A tryptophan set in a helix, next to a proline-rich loop, was the landmark of the site studied here on the probable Fe(2+)-trafficking protein of bacteria. The binder was a nanobody, numbered sequentially along its chain. Nothing reported below rests on measurement: structures and effects on binding alike were predicted.

Target sequence: MADTVFCVKTQKEGEKLPRPPFPNELGQRIHDSISQDGWRLWIAHSTMLINEFRIDVSSKQGTEFLLKQCEEFFFGEGSELPPDFKPADASEDGEGS

Starting nanobody: EVQLVESGGGLVQAGGFLRLSCELRGSTSSLGEMAWFRQAPGKEREFVAGMSRSTHYAEFVKGRFTISRDNAKSTVYLQMSSLKPEDTAIYFCARANFPVAWDIEESFAYWGRGTQVTVSS

Here is the predicted structure of the unmutated complex.
């Protein structure tokens, strides 16, 4: 298997993350479809969200909010894949709040 | 701006002890997801220990190192004991914005400058 993935966020081939960043379905989707460059974009974006919304990153509420924002950042509106599409590299519907 | 400031490194003999400190400065944010990484000369940086609601240790350090925190001082510690020459490295403090797999260093948004630990025989 190649060390690269076509990153749905950057729209370019890029180096994959070494493993899924989360031990769940979202983590697997990110590993399958997001490059290290795409991931770094999320890290920068999440830093801005934390500062703007004054998020307590040690709290359960803050963590849950950031994970939801992560899913929307990569796979929400603008990802351009329909919700009923089920490919091997499937995207998720990001319409959840 | 958020800063991580490590201290407590130094030269010790094998079998010795050190306590590293990492102070979070800048924002009013809580400590959150904190970790220690290390990098020996000519080697890749590697995970040592992490702390969130629970603690995690790399296989090579279990039993010898303990991570802890003092929320009042916004400080995370790495208590190192039974030190070996192979523990010689620059030790970096890092902070993630949310829980992630600990060995993905690209997920850590903030890094300290590091503190040198040298273990002599």
């Amino acid at each position: 298997m190649a060390d690269t993935v076509f990153c749905v966020k950057t729209q370019k081939e890029g180096e994959k993350l070494p493993r899924p960043p989360f031990p769940n379905e979202l983590g697997q989707r990110i590993h399958d479809s997001i490059s290290q460059d795409g991931w770094r974009l999320w890290i920068a974006h999440s830093t801005m969200l934390i500062n703007e919304f004054r998020i307590d990153v040690s709290s359960k509420q803050g963590t849950e909010f950031l994970l939801k924002q992560c899913e929307e950042f990569f796979f929400g509106e603008g990802s351009e894949l329909p919700p009923d599409f089920k490919p091997a590299d499937a995207s998720e519907d990001g319409e959840g709040s | 701006e958020v800063q991580l400031v490590e201290s407590g490194g130094g030269l010790v003999q094998a079998g010795g002890f050190l306590r590293l400190s990492c102070e979070l400065r800048g924002s009013t944010s809580s400590l959150g997801e904190m970790a220690w990484f290390r990098q020996a000369p000519g080697k890749e940086r590697e995970f040592v220990a992490g702390m969130s609601r629970s603690t995690h240790y790399a296989e090579f350090v279990k039993g010898r190192f303990t991570i802890s925190r003092d929320n009042a001082k916004s400080t995370v510690y790495l208590q190192m004991s039974s030190l070996k020459p192979e523990d010689t490295a620059i030790y970096f403090c890092a902070r993630a914005n949310f829980p992630v797999a600990w060995d993905i260093e690209e997920s850590f948004a903030y890094w300290g400058r590091g503190t040198q630990v040298t273990v002599s025989s």

That tryptophan, Trp39, lay against Phe98 and Ser107 of the nanobody's third binding loop, CDR3. Phe98 also met the target's Phe22, Trp42, Ile43 and Leu66, while CDR3 residues 101, 103 and 104 followed the target loop from Pro18 to Pro21. CDR1 reached the target at Ser58. Each step mutated the best nanobody so far, called the template, and was judged against it.

## Step 1: positions 28 and 30

Threonine 28 was changed to serine and serine 30 to glycine, both in CDR1. Thr28 had no stable contact; Ser30 hydrogen-bonded to the target's Ser58. Predicted binding improved, and the variant became the template. Gly30 bonded to Ser58 through its backbone, Ser28 grazed the target's Arg54, and Ser29 and Val100 settled against the target's Asp56 and Phe22, respectively. Smaller residues may have let CDR1 sit closer, though neither mutation could be credited alone.

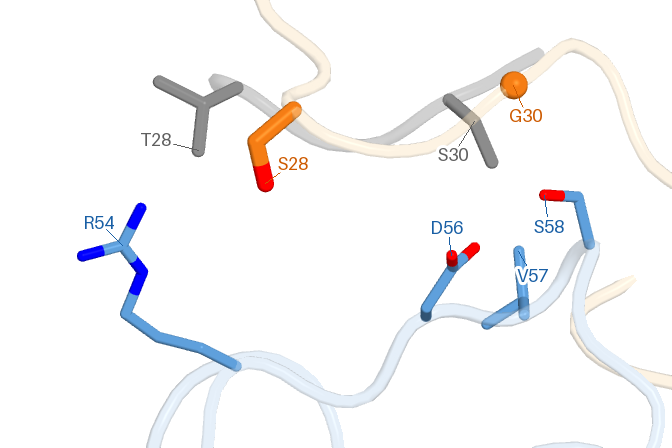
Serine 30 to glycine and threonine 28 to serine beside the target's Arg54, Asp56, Val57 and Ser58, with old side chains gray, new ones orange and target residues blue. In every panel, a dashed line is a polar contact in that particular model; the text counts only contacts that most of the models share.

## Step 2: positions 28 and 104

Serine 28, which grazed the target's Arg54, was returned to threonine, and isoleucine 104, which covered the target's Pro18, Arg19 and Pro21, was changed to glycine. The calculation strongly disfavored the pair. Neither new residue held a contact, and Ala101 no longer rested on Pro21. Stripping a hydrophobic side chain from the proline rings was probably the larger cost.

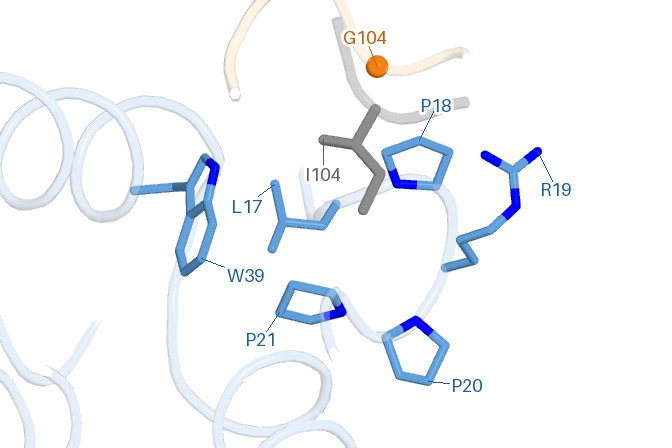
Isoleucine 104 to glycine, with target residues Leu17 to Pro21 and Trp39.

## Step 3: positions 30, 97, 106 and 109

The mutations were glycine 30 to leucine, asparagine 97 to methionine, glutamate 106 to tyrosine and alanine 109 to glutamate. On the target, Gly30 bonded to Ser58, and Asn97 bonded to Ser46 and Thr47 while touching Ile50; the other two skimmed the helix around Ile43. Predicted affinity decreased sharply, and no reliable complex emerged. Methionine cannot reproduce an amide's hydrogen bonds to two hydroxyls, one plausible cause among several.

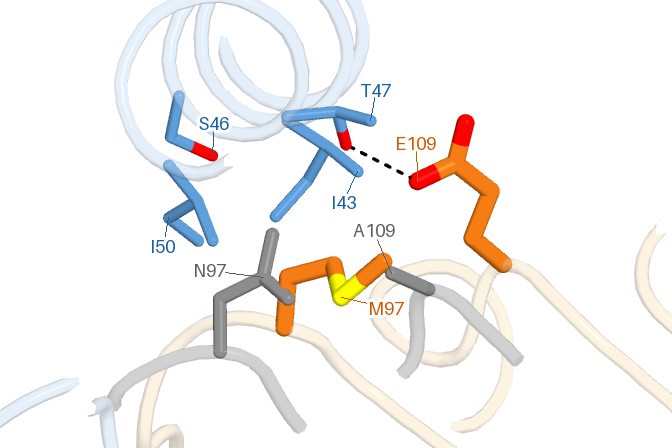
Asparagine 97 to methionine and alanine 109 to glutamate, near the target's Ile43, Ser46, Thr47 and Ile50.

## Step 4: positions 30 and 107

Glycine 30, bonded to the target's Ser58, was changed to threonine, and serine 107, bonded to the target's Trp39, to methionine. Predicted binding was reduced. Thr30 kept a bond to Ser58, and Met107 spread over the target's Leu17, Pro21 and Trp39, but its side-chain hydrogen bond was gone and Phe98 lost Trp39 and Ile43. The longer side chain may have crowded Phe98.

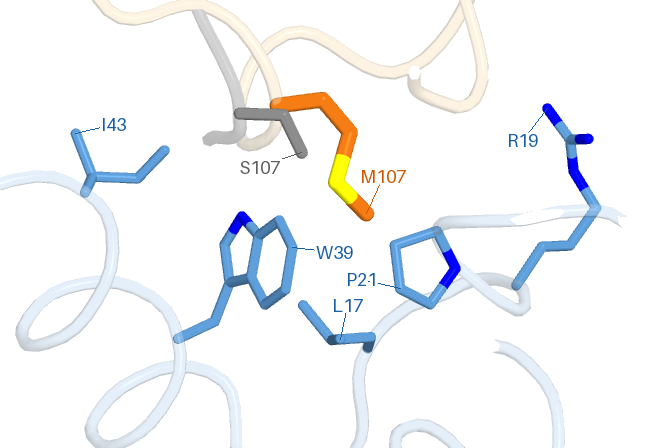
Serine 107 to methionine, among the target's Leu17, Pro21, Trp39 and Ile43.

## Step 5: positions 100 and 107

Valine 100, lying on the target's Phe22, was changed to serine, and serine 107, the hydrogen-bond partner of Trp39, to alanine. This combination was heavily disfavored by the calculation, which could not place the nanobody with confidence. Losing the valine's branched surface, the serine's hydroxyl or both could explain it.

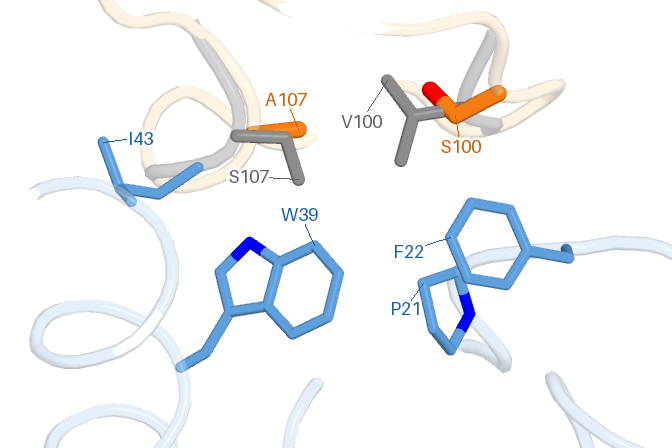
Valine 100 to serine and serine 107 to alanine, with the target's Pro21, Phe22, Trp39 and Ile43.

## Step 6: position 33

Glutamate 33, a CDR1 residue without a lasting target contact, was changed to proline. Predicted affinity increased greatly, and the proline entered the template. It only brushed the target's Val57, and Gly30 lost its bond to Ser58, so the contacts did not explain the gain. Proline may have stiffened the loop, or removing a charge beside the interface may have helped.

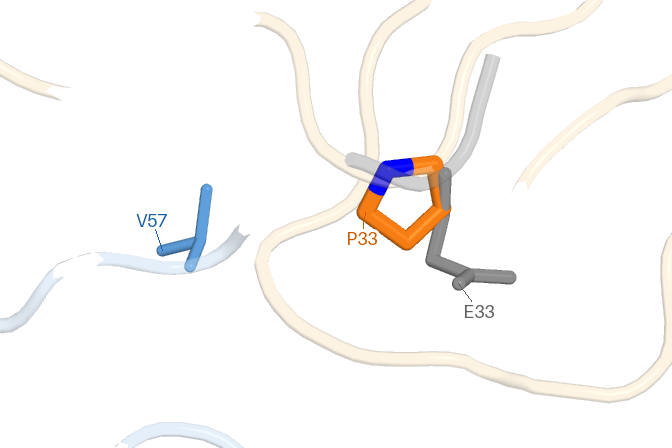
Glutamate 33 to proline, near the target's Val57.

## Step 7: positions 32, 53, 97 and 101

This step combined glycine 32 to isoleucine, arginine 53 to tyrosine, asparagine 97 to proline and alanine 101 to leucine. Arg53 stood clear of the target, on which Gly32 skimmed Val57 and Ser58, Asn97 bonded to Ser46 and Thr47, and Ala101 lay against Arg19 and paired backbones with Pro21. Predicted binding was much reduced, with no trustworthy pose. The amide at 97 was again missing, although added bulk at 32 or 101 could equally have been responsible.

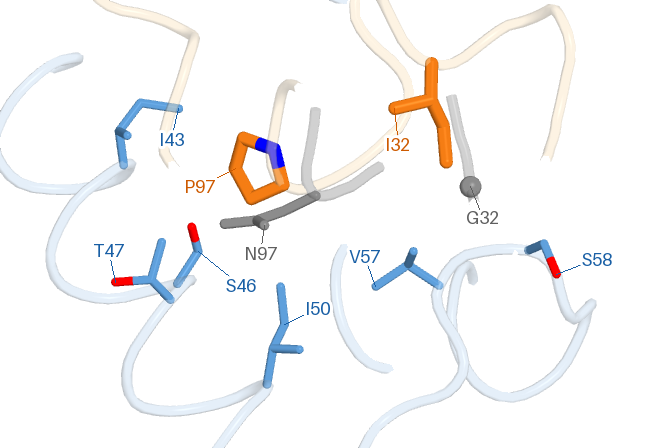
Asparagine 97 to proline and glycine 32 to isoleucine, with the target's Ser46, Thr47, Ile50, Val57 and Ser58.

## Step 8: positions 95 and 99

Arginine 95 was changed to methionine and proline 99 to isoleucine. The former lightly touched the target's Val57, and the latter rested on its Thr63. A large decrease in predicted affinity followed, and the binding mode became uncertain. The proline may have held the turn that presented Phe98, but its role was not isolated.

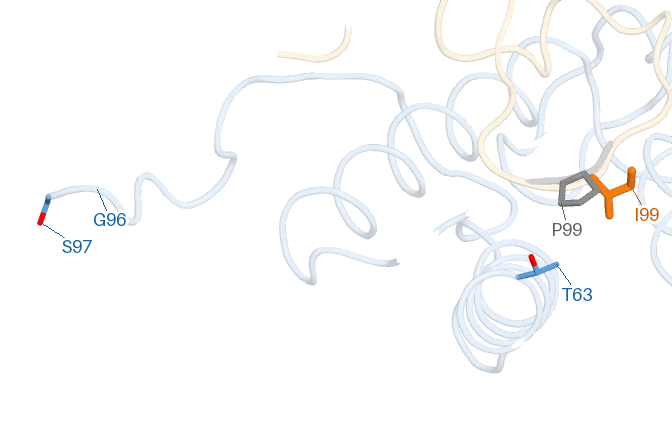
Proline 99 to isoleucine, near the target's Thr63, Gly96 and Ser97.

## Step 9: positions 31, 32, 54 and 103

Leucine 31 to proline, glycine 32 to histidine, serine 54 to isoleucine and aspartate 103 to glutamate were introduced together. Leu31 and Gly32 grazed the target's Val57, the nanobody's Ser54 had no steady partner, and Asp103 formed a salt bridge with the target's Arg19. The calculation strongly disfavored the set and found no convincing complex. Glutamate preserved the charge, so its extra length or a distorted CDR1 seemed likelier causes.

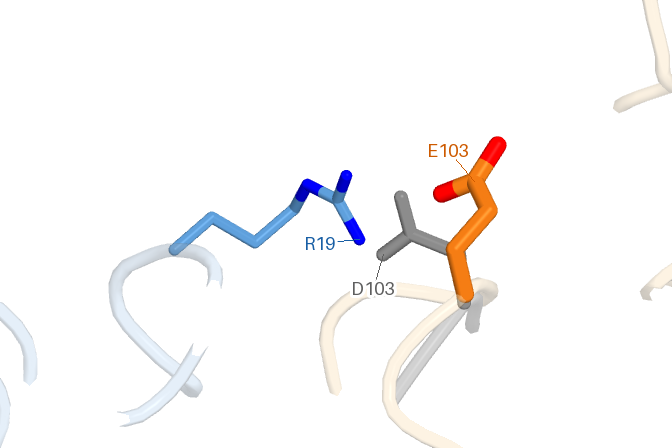
Aspartate 103 to glutamate, opposite the target's Arg19.

## Step 10: positions 29 and 53

Serine 29, which lay against the target's Asp56, was changed to isoleucine, and arginine 53, away from the interface, to phenylalanine. Predicted binding fell steeply, leaving no dependable pose. A branched hydrocarbon would make a poor neighbor for a carboxylate, though the new aromatic ring might also have disturbed the nanobody.

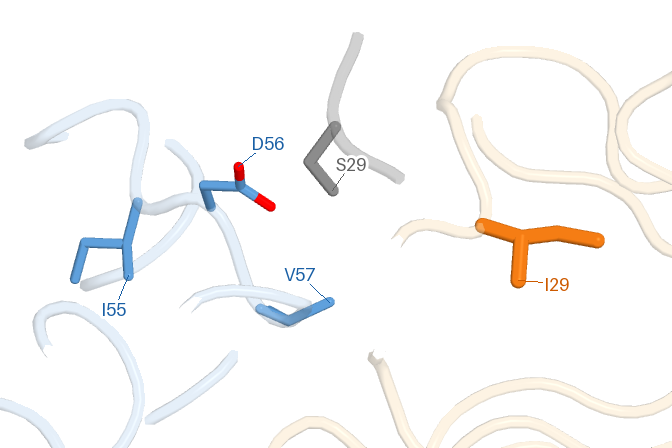
Serine 29 to isoleucine, overlaid on the template's pose beside the target's Ile55, Asp56 and Val57.

## Step 11: positions 30 and 32

Glycine 30 was returned to serine and glycine 32 changed to lysine; both had skimmed the target's Val57 and Ser58. Predicted affinity decreased markedly, and the nanobody could not be positioned reliably. Because the starting design had accommodated Ser30, suspicion fell more on the lysine. Every replacement of Gly32 had accompanied a large loss, suggesting little room or a need for glycine's backbone freedom.

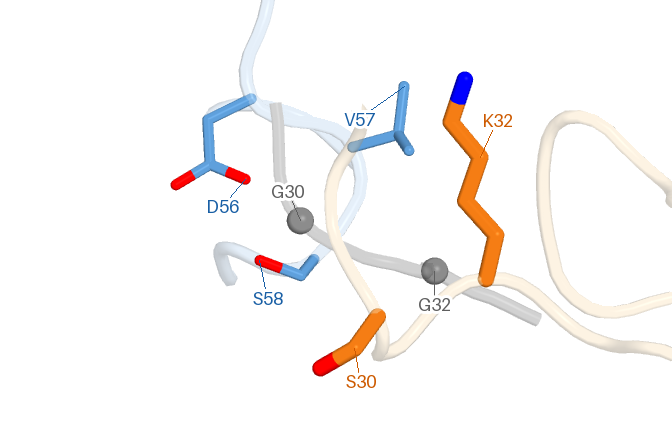
Glycine 32 to lysine and glycine 30 to serine, with the target's Asp56, Val57 and Ser58.

## Step 12: positions 100 and 104

Valine 100 was changed to threonine and isoleucine 104 to leucine. On the target, Val100 touched Pro21 and Phe22, and Ile104 covered Pro18, Arg19 and Pro21. The calculation favored the pair, and both were carried forward. Thr100 hydrogen-bonded to the backbone of Pro21, Leu104 stayed on both prolines, and Glu106 gained the target's Leu17 and Pro18. Threonine adds a hydroxyl within valine's outline, which probably suited this backbone edge, although the leucine may have contributed.

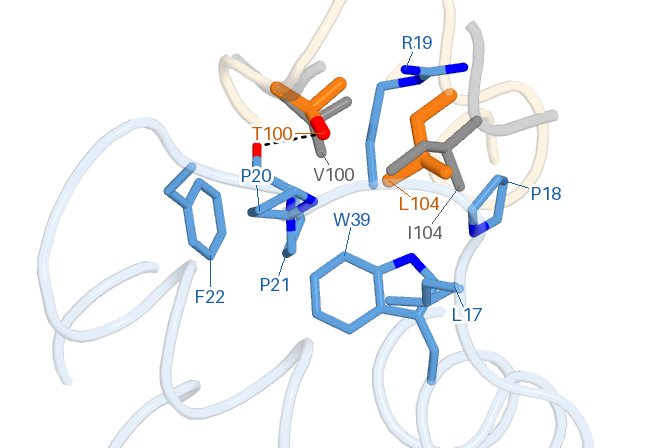
Isoleucine 104 to leucine and valine 100 to threonine, with target residues Leu17 to Phe22 and Trp39.

## Step 13: positions 99 and 100

Proline 99, on the target's Thr63, was changed to tyrosine, and threonine 100, bonded to its Pro21, to glutamate. Predicted binding was greatly reduced. Tyr99 moved to the target's Ser58 and Glu100 to Phe22, while Phe98 left Ile43 and Ala101 lost its backbone bond to Pro21. A carboxylate cannot donate a hydrogen bond to a carbonyl, and removing the proline probably loosened the loop as well.

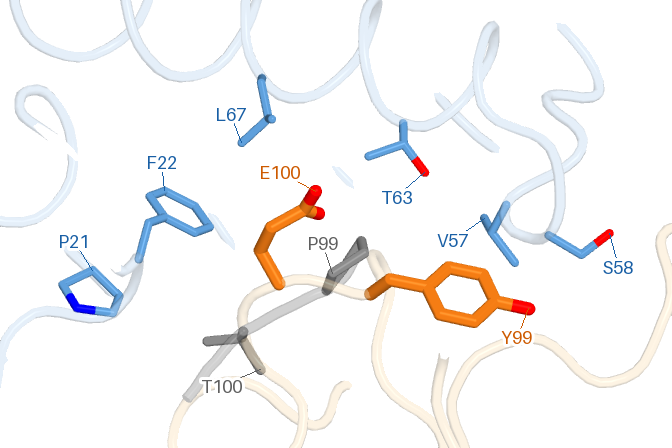
Proline 99 to tyrosine and threonine 100 to glutamate, with the target's Pro21, Phe22, Ser58 and Thr63.

## Step 14: position 100

Threonine 100 to tyrosine was tested alone, replacing the residue bonded to the backbone of the target's Pro21. The mutation was strongly disfavored by the calculation. Tyr100 lay against the target's Phe22, Trp39 and Ile43 and bonded to Trp42, but Phe98 lost Trp39 and Ile43 and shifted toward Thr63 and Leu67. The two rings apparently competed for one pocket, so the new contacts came at the expense of established ones.

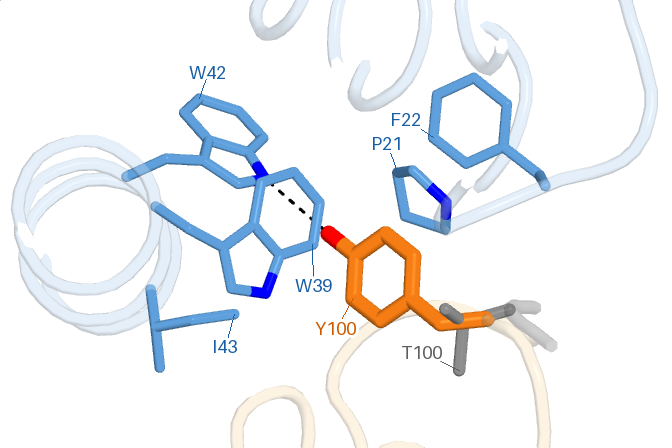
Threonine 100 to tyrosine, among the target's Pro21, Phe22, Trp39, Trp42 and Ile43.

## Step 15: positions 30, 103, 106 and 107

The mutations were glycine 30 to glutamate, aspartate 103 to glutamate, glutamate 106 to leucine and serine 107 to arginine. On the target, Gly30 brushed Val57 and Ser58, Asp103 paired with Arg19, Glu106 met Leu17, Pro18 and Gln36, and both Glu106 and Ser107 bonded to Trp39. Predicted affinity dropped severely, and no credible pose remained. Arginine was probably too large for the space beside Trp39, but the effects could not be separated.

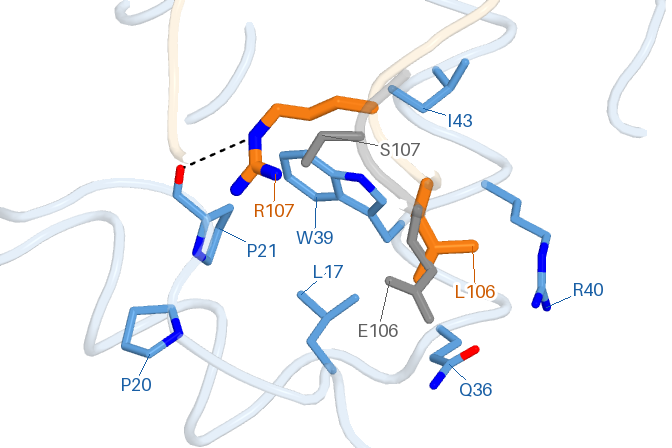
Glutamate 106 to leucine and serine 107 to arginine, with the target's Leu17, Pro21, Gln36, Trp39 and Arg40.

## Step 16: positions 98 and 100

Phenylalanine 98, enclosed by the target's Phe22, Trp39, Trp42 and Ile43, was changed to tryptophan, and threonine 100, bonded to its Pro21, to leucine. Predicted binding was far weaker, and the arrangement of the complex was left in doubt. Two larger side chains may have overfilled the pocket, and leucine also lacked the threonine's hydroxyl.

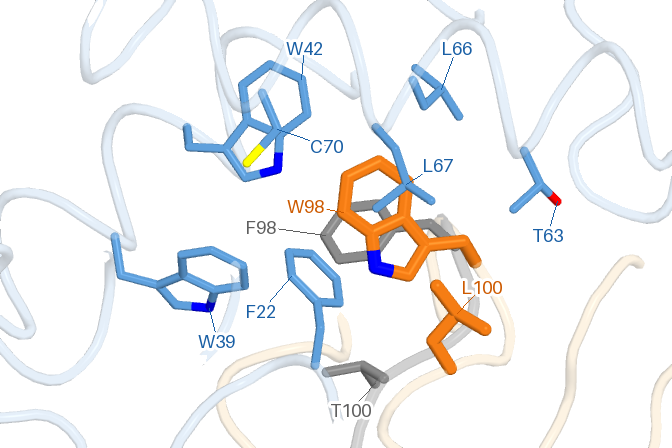
Phenylalanine 98 to tryptophan and threonine 100 to leucine, with the target's Phe22, Trp39, Trp42 and Leu66.

## Step 17: position 53

Arginine 53, in CDR2 and without a stable target contact, was changed to serine. Predicted binding was essentially unchanged, so the template was retained. Ser53 also stayed clear of the target, and Ser29 merely traded a backbone bond with the target's Val57 for contact with Asp56. The arginine itself appeared dispensable.

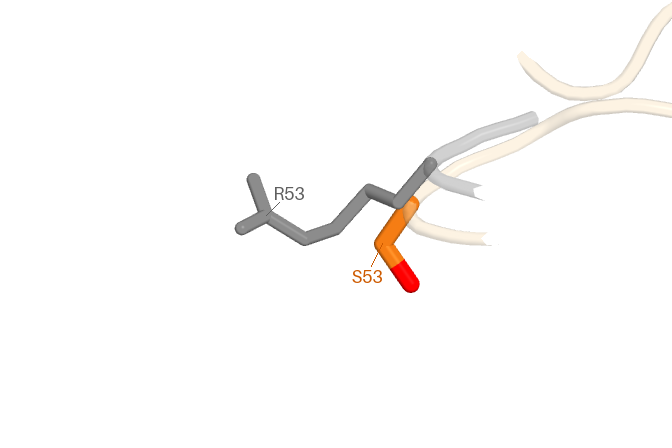
Arginine 53 to serine, with no target residue near enough to be drawn.

## Step 18: positions 56 and 108

Histidine 56 was changed to tyrosine and phenylalanine 108 to tyrosine; neither had engaged the target. The calculation was largely indifferent, and the pair was not adopted. Both tyrosines remained out of contact, which probably explained why they were tolerated.

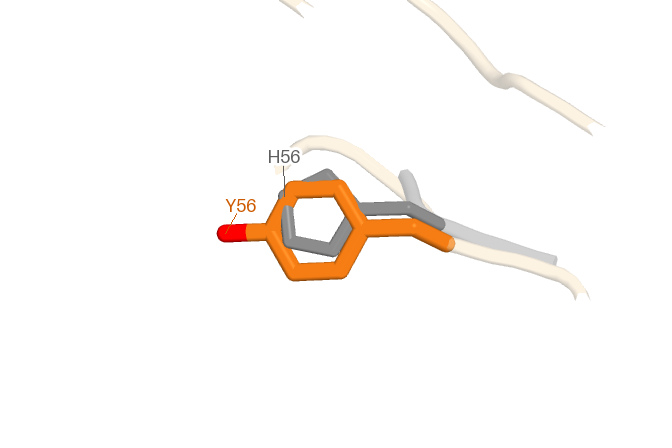
Histidine 56 to tyrosine, with no target residue within drawing range.

## Step 19: positions 53, 103, 106 and 108

Arginine 53 to serine and phenylalanine 108 to tyrosine, both outside the interface, were combined with aspartate 103 to asparagine and glutamate 106 to glutamine. Asp103 had been salt-bridged to the target's Arg19, and Glu106 had touched its Leu17, Pro18, Gln36 and Trp39. Predicted affinity increased, and all four mutations were kept. Asn103 replaced the salt bridge with side-chain and backbone hydrogen bonds to Arg19, while Gln106 preserved the glutamate's contacts. Since the other two mutations had appeared neutral earlier, one or both amides probably supplied the gain, perhaps because uncharged groups cost less to shield from water.

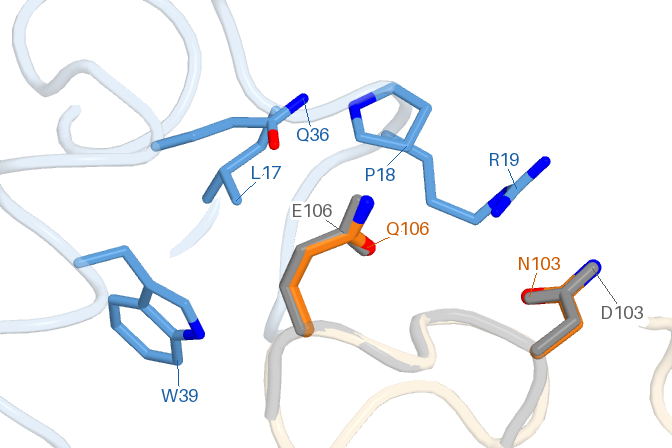
Glutamate 106 to glutamine and aspartate 103 to asparagine, with the target's Leu17, Pro18, Arg19, Gln36 and Trp39.

## The resulting design and its site

The variant from step 19 was the best overall, with a confidently modelled interface and predicted binding far better than at the start. It carried Ser28, Gly30, Pro33, Ser53, Thr100, Asn103, Leu104, Gln106 and Tyr108.

Final nanobody: EVQLVESGGGLVQAGGFLRLSCELRGSSSGLGPMAWFRQAPGKEREFVAGMSSSTHYAEFVKGRFTISRDNAKSTVYLQMSSLKPEDTAIYFCARANFPTAWNLEQSYAYWGRGTQVTVSS

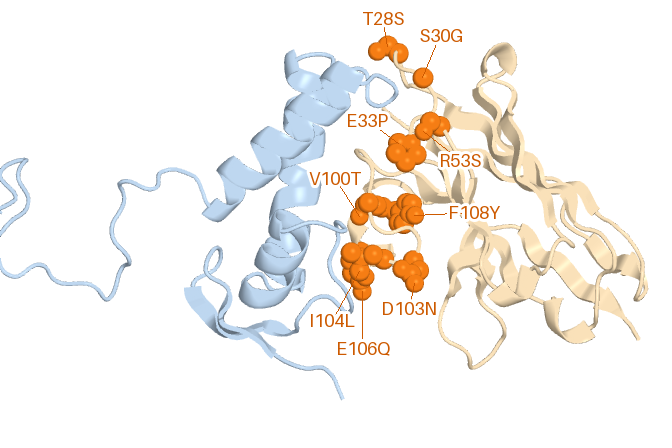
The whole final complex, with the target pale blue, the nanobody pale orange and side chains differing from the start shown as orange spheres.

The predictions favored an interface carried by CDR3. At its center, Phe98 occupied the target's hydrophobic pocket of Phe22, Trp39, Trp42 and Ile43, flanked by Asn97, whose amide met the target's Ser46 and Thr47, and by Pro99 on Thr63. The target's proline-rich loop was best served by a compact, branched hydrogen-bond donor at nanobody position 100, alanine at 101, a short amide facing Arg19 at 103 and an aliphatic side chain at 104. Beside Trp39, the preferred residues were glutamine at 106 and a small hydroxyl at 107. In CDR1, the calculations favored small residues from 28 to 30, glycine at 32 and, most clearly, proline at 33.

They disfavored a second aromatic ring at position 100 and, on the less certain evidence of combined mutations, a larger ring at 98, removal of Asn97 or Pro99, a missing side chain at 104, and bulk at 29, 30, 32 or 107.